User: The target is a DUF1080 domain-containing protein from Planctomycetota.

Target sequence: MRLEPLAALTLVAACAGSPEPSVVPLTEDDLRPGPWTQLFDGRGLGALVPTSFGGEGEVHVEDGALILPFGSPLTGVTYPGAFPTRDYELECAAARLSGSDFFCGLTFPVQDQHATLVLGGWGGTLTGLSCVDGEDASSNPTRRFVHFETGRDYHIRIRVGGGRLRCFLDEELIVDLALAAHDFSLRPEVQLNRPLGLSTFLTTGRVSALRYRRLKPGPE

Starting minibinder: MTYLEILASMLRSNLEFFRKYAGDPDAEELERQIEQLLEDDDEEALRELQRELFRAMQEYGARLIAQ

All structures and effects here come from structure prediction, with no binding measured.

Would Met1Trp+Tyr3Asn+Met10Tyr+Gly61His make this binder a stronger or weaker candidate?

Model: On the target, Met1 contacts Pro188 and Glu189, Tyr3 meets Gly54 and Ser72, Met10 sits among Leu74, Phe102, Glu189 and Phe201, and Gly61 grazes Thr125. The variant is predicted to be far weaker. It finds no reliable pose, so contacts cannot identify the cause. The starting design remains the baseline.

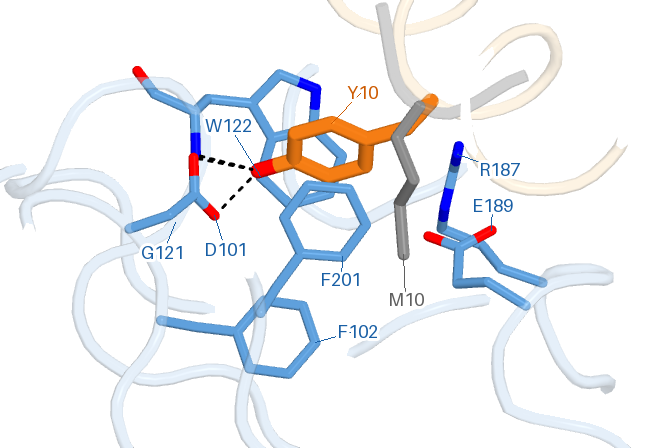
Met10Tyr, with the old side chain gray, the new one orange, and target residues including Phe102 and Phe201 blue. These views use one predicted model apiece and draw its polar contacts as dashes; the text counts only contacts that most of the models share.

User: Does Met10Phe+Asn14Ser+Phe17Asn+Gln58Ser gain or lose affinity?

Model: Met10 occupies that largely hydrophobic patch, Asn14 touches target Trp122, Phe17 meets target Trp122, Leu126, Ser138 and Phe145, and Gln58 lies against target Gly123. Predicted affinity is roughly conserved, so the baseline stays. Phe10 rests on target Phe201, Ser14 only brushes Trp122, and Asn17 hydrogen-bonds to target Asp136 and Ser138, perhaps offsetting lost aromatic packing.

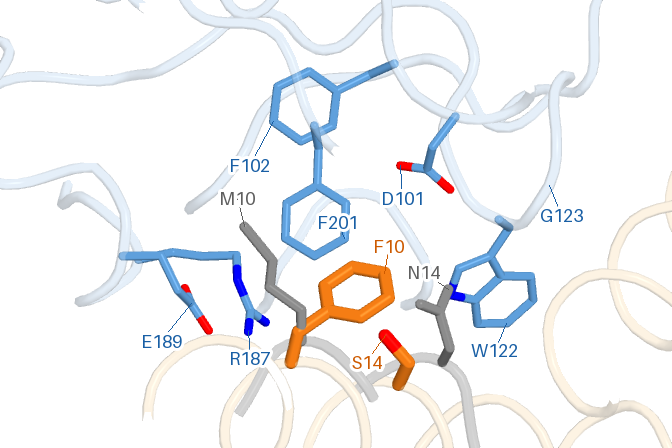
Met10Phe and Asn14Ser with target Phe102, Trp122 and Phe201.

User: How would binding shift with Arg51Leu+Leu64Val?

Model: Both sit in binder helix 3, where Arg51 has no lasting target contact and Leu64 touches target Phe145. Binding is predicted to strengthen, making this the baseline. Val64 keeps that contact and Leu51 makes none, but the binder repositions: Ile6 reaches target Phe201, and Ser9 hydrogen-bonds to target Arg187. The benefit may therefore be indirect.

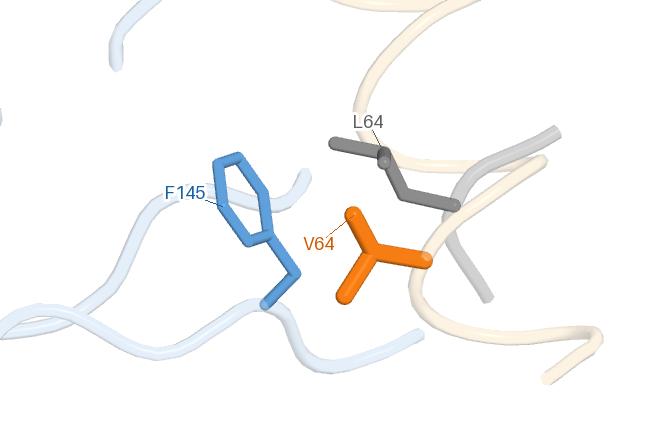
Leu64Val with target Phe145.

User: Does Met1Lys+Phe17Ala+Val64Thr reduce the binder's hold?

Model: Met1 touches target Pro188 and Glu189, Phe17 now meets target Ser138, Arg143 and Phe145, and Val64 shares Phe145. Yes, the predicted hold is greatly reduced. The pose moves and Lys1 disengages, while Ala17 touches target Trp122 and Thr64 stays on Phe145. Losing hydrophobic surface at all three positions may explain it.

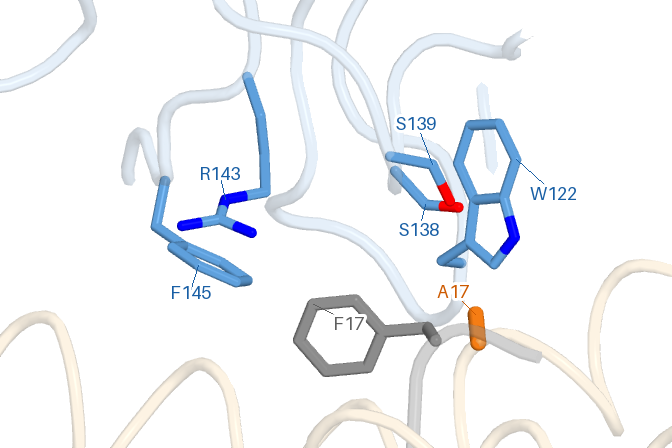
Phe17Ala with target Trp122, Ser138, Arg143 and Phe145.

User: Would Phe17Trp+Tyr21His be a stronger or weaker candidate?

Model: Phe17 lies against target Phe145, and Tyr21, a turn along helix 1, hydrogen-bonds to the backbone of target Ser139. Much weaker, the prediction suggests, with no dependable pose. Tryptophan may be too bulky, or histidine too short to keep that bond.

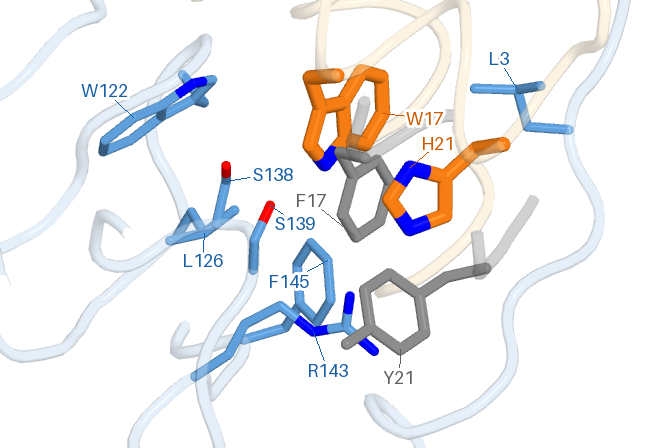
Phe17Trp+Tyr21His with target Ser139, Arg143 and Phe145.

User: Explain whether Met10Phe+Phe17Val+Tyr21Arg+Met57Phe gains or loses affinity.

Model: Met10 now touches target Trp122 and Phe201, Phe17 and Tyr21 cover the target's Ser138 and Ser139 region, and Met57 meets target Trp122, Leu126 and Phe145. Predicted affinity falls sharply. The binder cannot be placed reliably, leaving the cause unresolved.

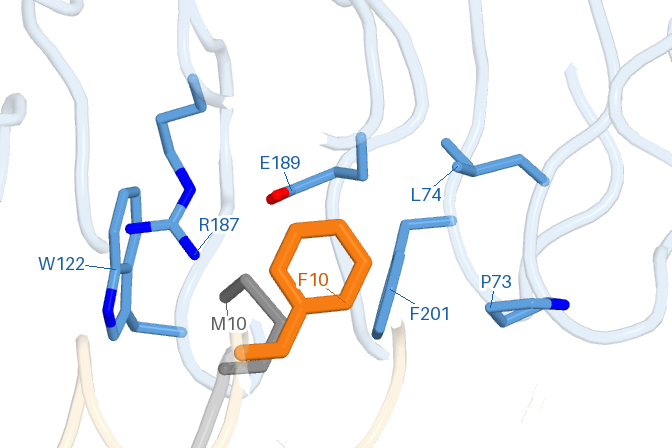
Met10Phe, overlaid on the baseline pose, with target Trp122 and Phe201.

User: How would binding shift with Met1Pro+Ser9Gln+Tyr21Ser+Tyr60Phe?

Model: Met1 rests on target Pro188, Ser9 bonds to target Arg187 and Glu189, Tyr21 bonds to target Ser139, and Tyr60 touches target Phe145. Binding is expected to weaken greatly. No convincing pose emerges, though changing the reach of two hydrogen-bonding side chains could contribute.

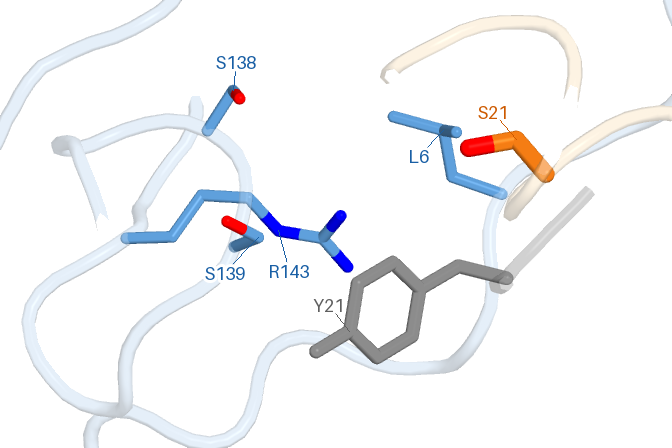
Tyr21Ser with target Ser138, Ser139 and Arg143.

User: Does Phe17Ile+Gln50Leu+Ile65Gln loosen the hold?

Model: Phe17 contacts target Phe145, Gln50 skims target Leu202, and Ile65 lies across target Thr125, Phe145, Val146 and His147. Yes, the modelled hold is far looser, with placement uncertain. Polar glutamine may suit that strand surface poorly, but this trial does not isolate it.

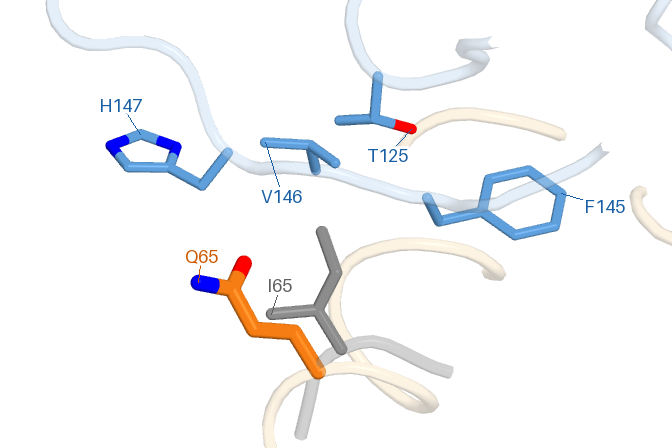
Ile65Gln, overlaid on the baseline pose, with target Thr125, Phe145, Val146 and His147.

User: Is Met10Phe+Tyr21Ser+Gln58Asn+Ile65Tyr a stronger or weaker candidate?

Model: Met10, Tyr21 and Ile65 have the contacts just described, and Gln58 hydrogen-bonds to the backbone of target Gly123. It looks far weaker in the prediction, which gives no trustworthy pose. Tyr65 might crowd the strands, or Ser21 might fall short of target Ser139.

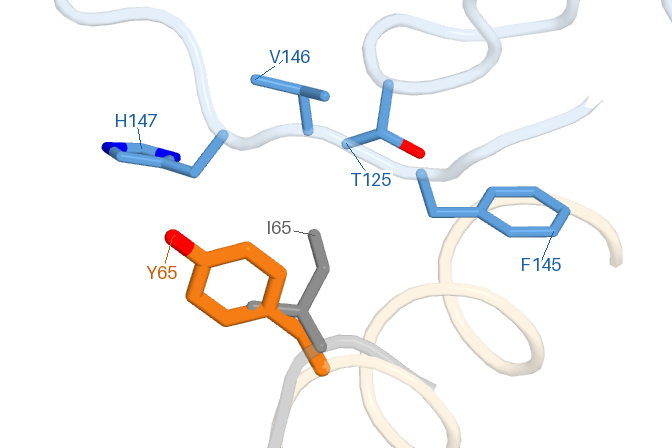
Ile65Tyr, overlaid on the baseline pose, with target Thr125, Phe145 and His147.

User: Does Met10Phe+Leu15Val+Phe54Asn gain or lose affinity?

Model: Met10 touches target Trp122 and Phe201, Leu15 has no persistent target contact, and Phe54 covers target Asp101, Trp122, Gly123 and Phe201. It gains predicted affinity and becomes the baseline. Phe10 nestles among target Phe102, Arg187, Glu189 and Phe201, Asn54 hydrogen-bonds to target Ser100 and Asp101, and Val15 stays off the interface. A ring plausibly suits the aromatic patch and an amide its polar edge, though neither is tested alone.

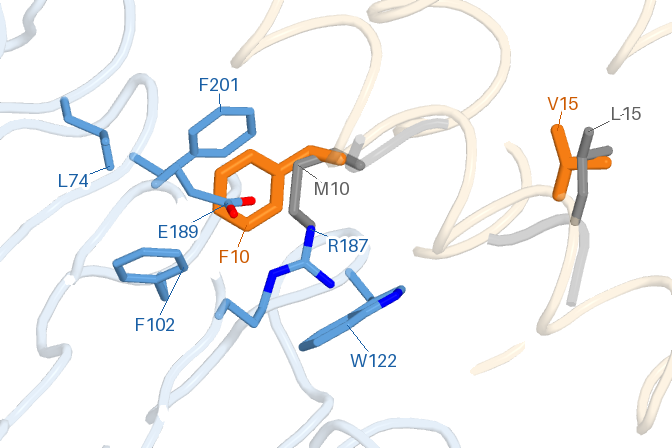
Met10Phe and Leu15Val with target Phe102, Arg187, Glu189 and Phe201.

User: How would binding shift with Ser9Ala+Phe10Tyr+Ile65Val?

Model: Ser9 bonds to target Arg187 and Glu189, Phe10 fills the aromatic patch, and Ile65 spans target Thr125 and Phe145 through His147. Binding is predicted to weaken. Ala9 keeps only a backbone bond, and Val65 touches only target Phe145. Tyr10 bonds to target Asp101 and Trp122, while Asn54 loses target Ser100. The added hydroxyl may draw the ring out of position.

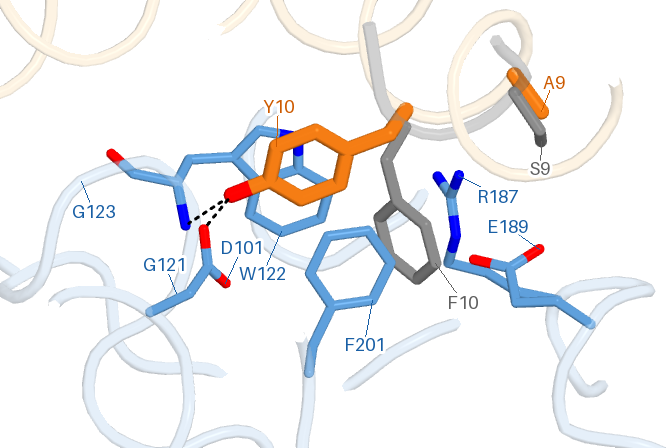
Phe10Tyr and Ser9Ala with target Asp101, Trp122, Arg187 and Glu189.

User: Does Leu7Glu+Ser9Ala+Lys20Gly reduce the hold?

Model: Leu7 brushes target Pro73, Phe201 and Leu202, Ser9 bonds as before, and Lys20 forms a salt bridge with target Glu135. Yes, the computed hold drops steeply, without a settled pose. Possible causes include a charge beside hydrophobic residues, the missing salt bridge, and glycine destabilizing the helix.

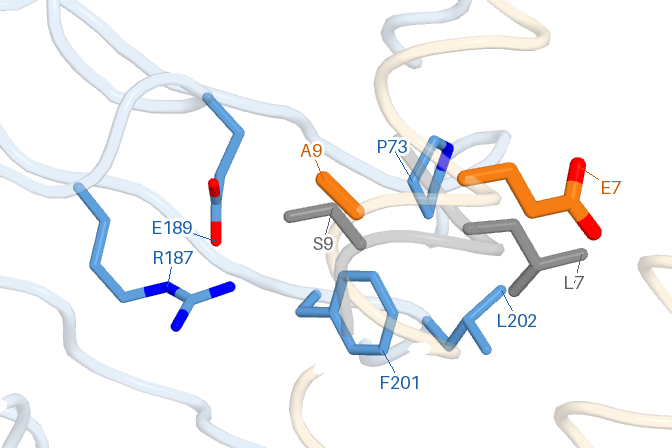
Ser9Ala and Leu7Glu with target Pro73, Arg187, Glu189 and Phe201.

User: Would Tyr3Pro+Ser9Gly be stronger or weaker?

Model: Tyr3 lies on target Ser72 and Pro73, and Ser9 bonds to target Arg187 and Glu189. Neither; it is predicted to be about equivalent, and the baseline stays. Pro3 meets target Gly54, and Gly9 retains the backbone bond to Arg187. New packing, by Leu7 on target Pro73 and Phe201 and by Phe10 on target Leu74, may compensate for the lost hydroxyl.

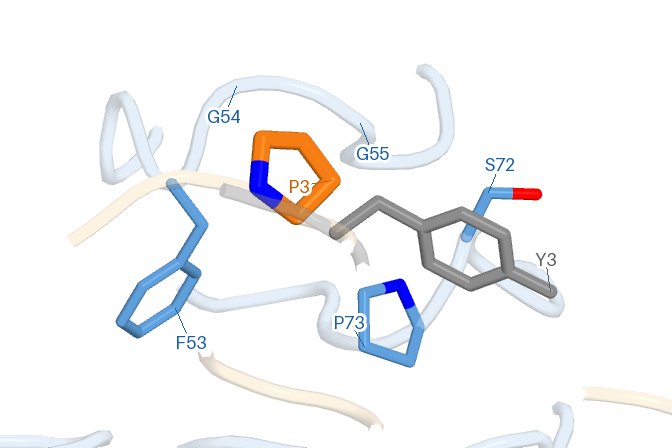
Tyr3Pro with target Gly54, Ser72 and Pro73.

User: Does Met1Tyr+Phe17Thr+Arg47Phe+Gly61Met gain or lose affinity?

Model: Met1 touches target Pro188, Phe17 meets target Phe145, Arg47 rests on target Leu202, and Gly61 grazes target Thr125 and Phe145. It loses much of its predicted affinity and has no reliable pose. Position 61 may lack room, as histidine there also accompanies a large loss, but other mutations confound both trials.

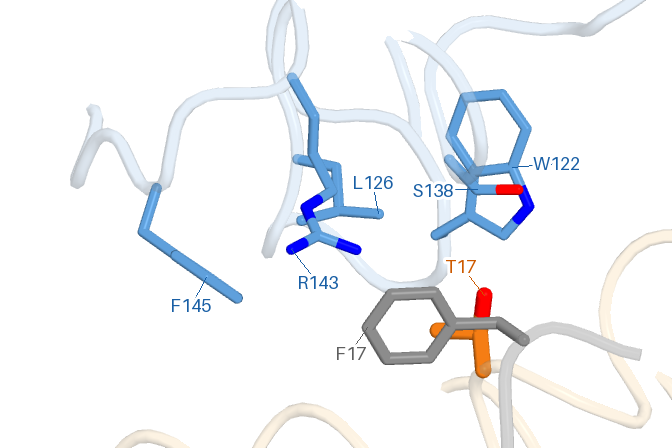
Phe17Thr with target Trp122, Ser138, Arg143 and Phe145.

User: How would binding shift with Tyr3Pro+Glu43Leu+Gln58Asn+Ala62Glu?

Model: Tyr3 contacts target Ser72 and Pro73, Gln58 touches target Gly123, and Glu43 and Ala62 lack stable target contacts. Modelled binding strengthens, so this becomes the baseline. Pro3 again meets target Gly54, Asn58 hydrogen-bonds to the Gly123 backbone, and Leu43 remains uninvolved. Glu62 reaches target Thr125 and hydrogen-bonds to target His147. These polar additions along helix 3 may explain the gain, though none is isolated.

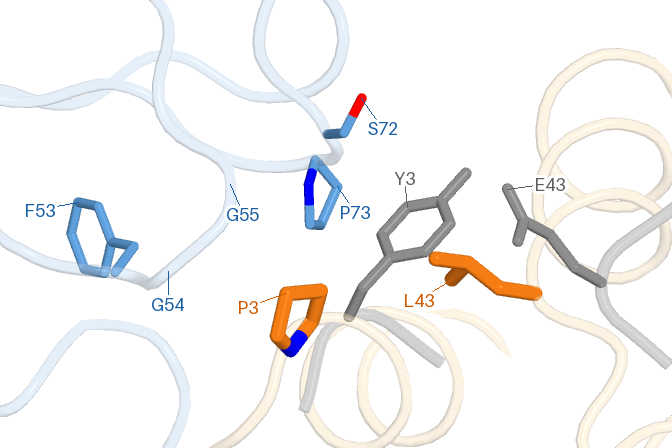
Tyr3Pro and Glu43Leu with target Gly54, Ser72 and Pro73.

User: Which design is best overall?

Model: This baseline, which carries Tyr3Pro+Met10Phe+Leu15Val+Glu43Leu+Arg51Leu+Phe54Asn+Gln58Asn+Ala62Glu+Leu64Val. It is predicted to bind far better than the start, with a confidently modelled interface.

Its sequence: MTPLEILASFLRSNVEFFRKYAGDPDAEELERQIEQLLEDDDLEALRELQLELNRAMNEYGERVIAQ

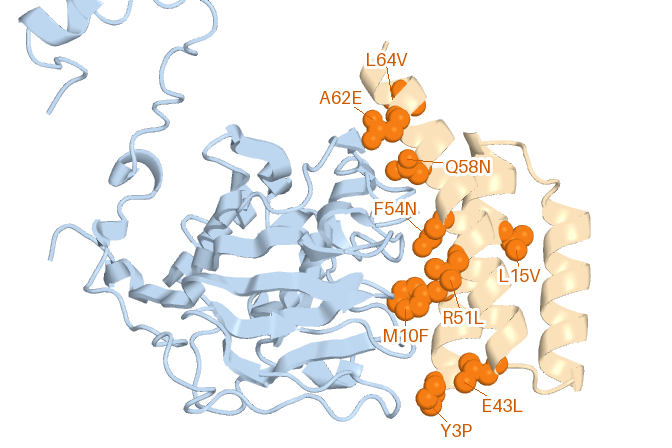
The final complex, with the target pale blue, the binder pale orange and mutated side chains as orange spheres.

User: What does this target want from a binder?

Model: The predictions favor hydrophobic packing bordered by hydrogen bonds. On helix 1, Ile6, Leu7 and Phe10 cover the target's Pro73, Leu74, Phe102 and Phe201 patch. Binder Phe17 and Met57 meet target Trp122, while Tyr60, Val64 and Ile65 gather around target Phe145.

At the edges, they favor polar side chains: Ser13 for target Asp136 and Arg187, Asn54 for target Ser100 and Asp101, Asn58 for target Gly123, and Glu62 for target His147.

They disfavor tyrosine at binder position 10, charge at 7, bulk at 61, and replacing Met1, Tyr21 or Ile65. Phe17 is best retained, as only the variant with a hydrogen-bonding asparagine there holds level. Every trial combines mutations, so these preferences remain inferences.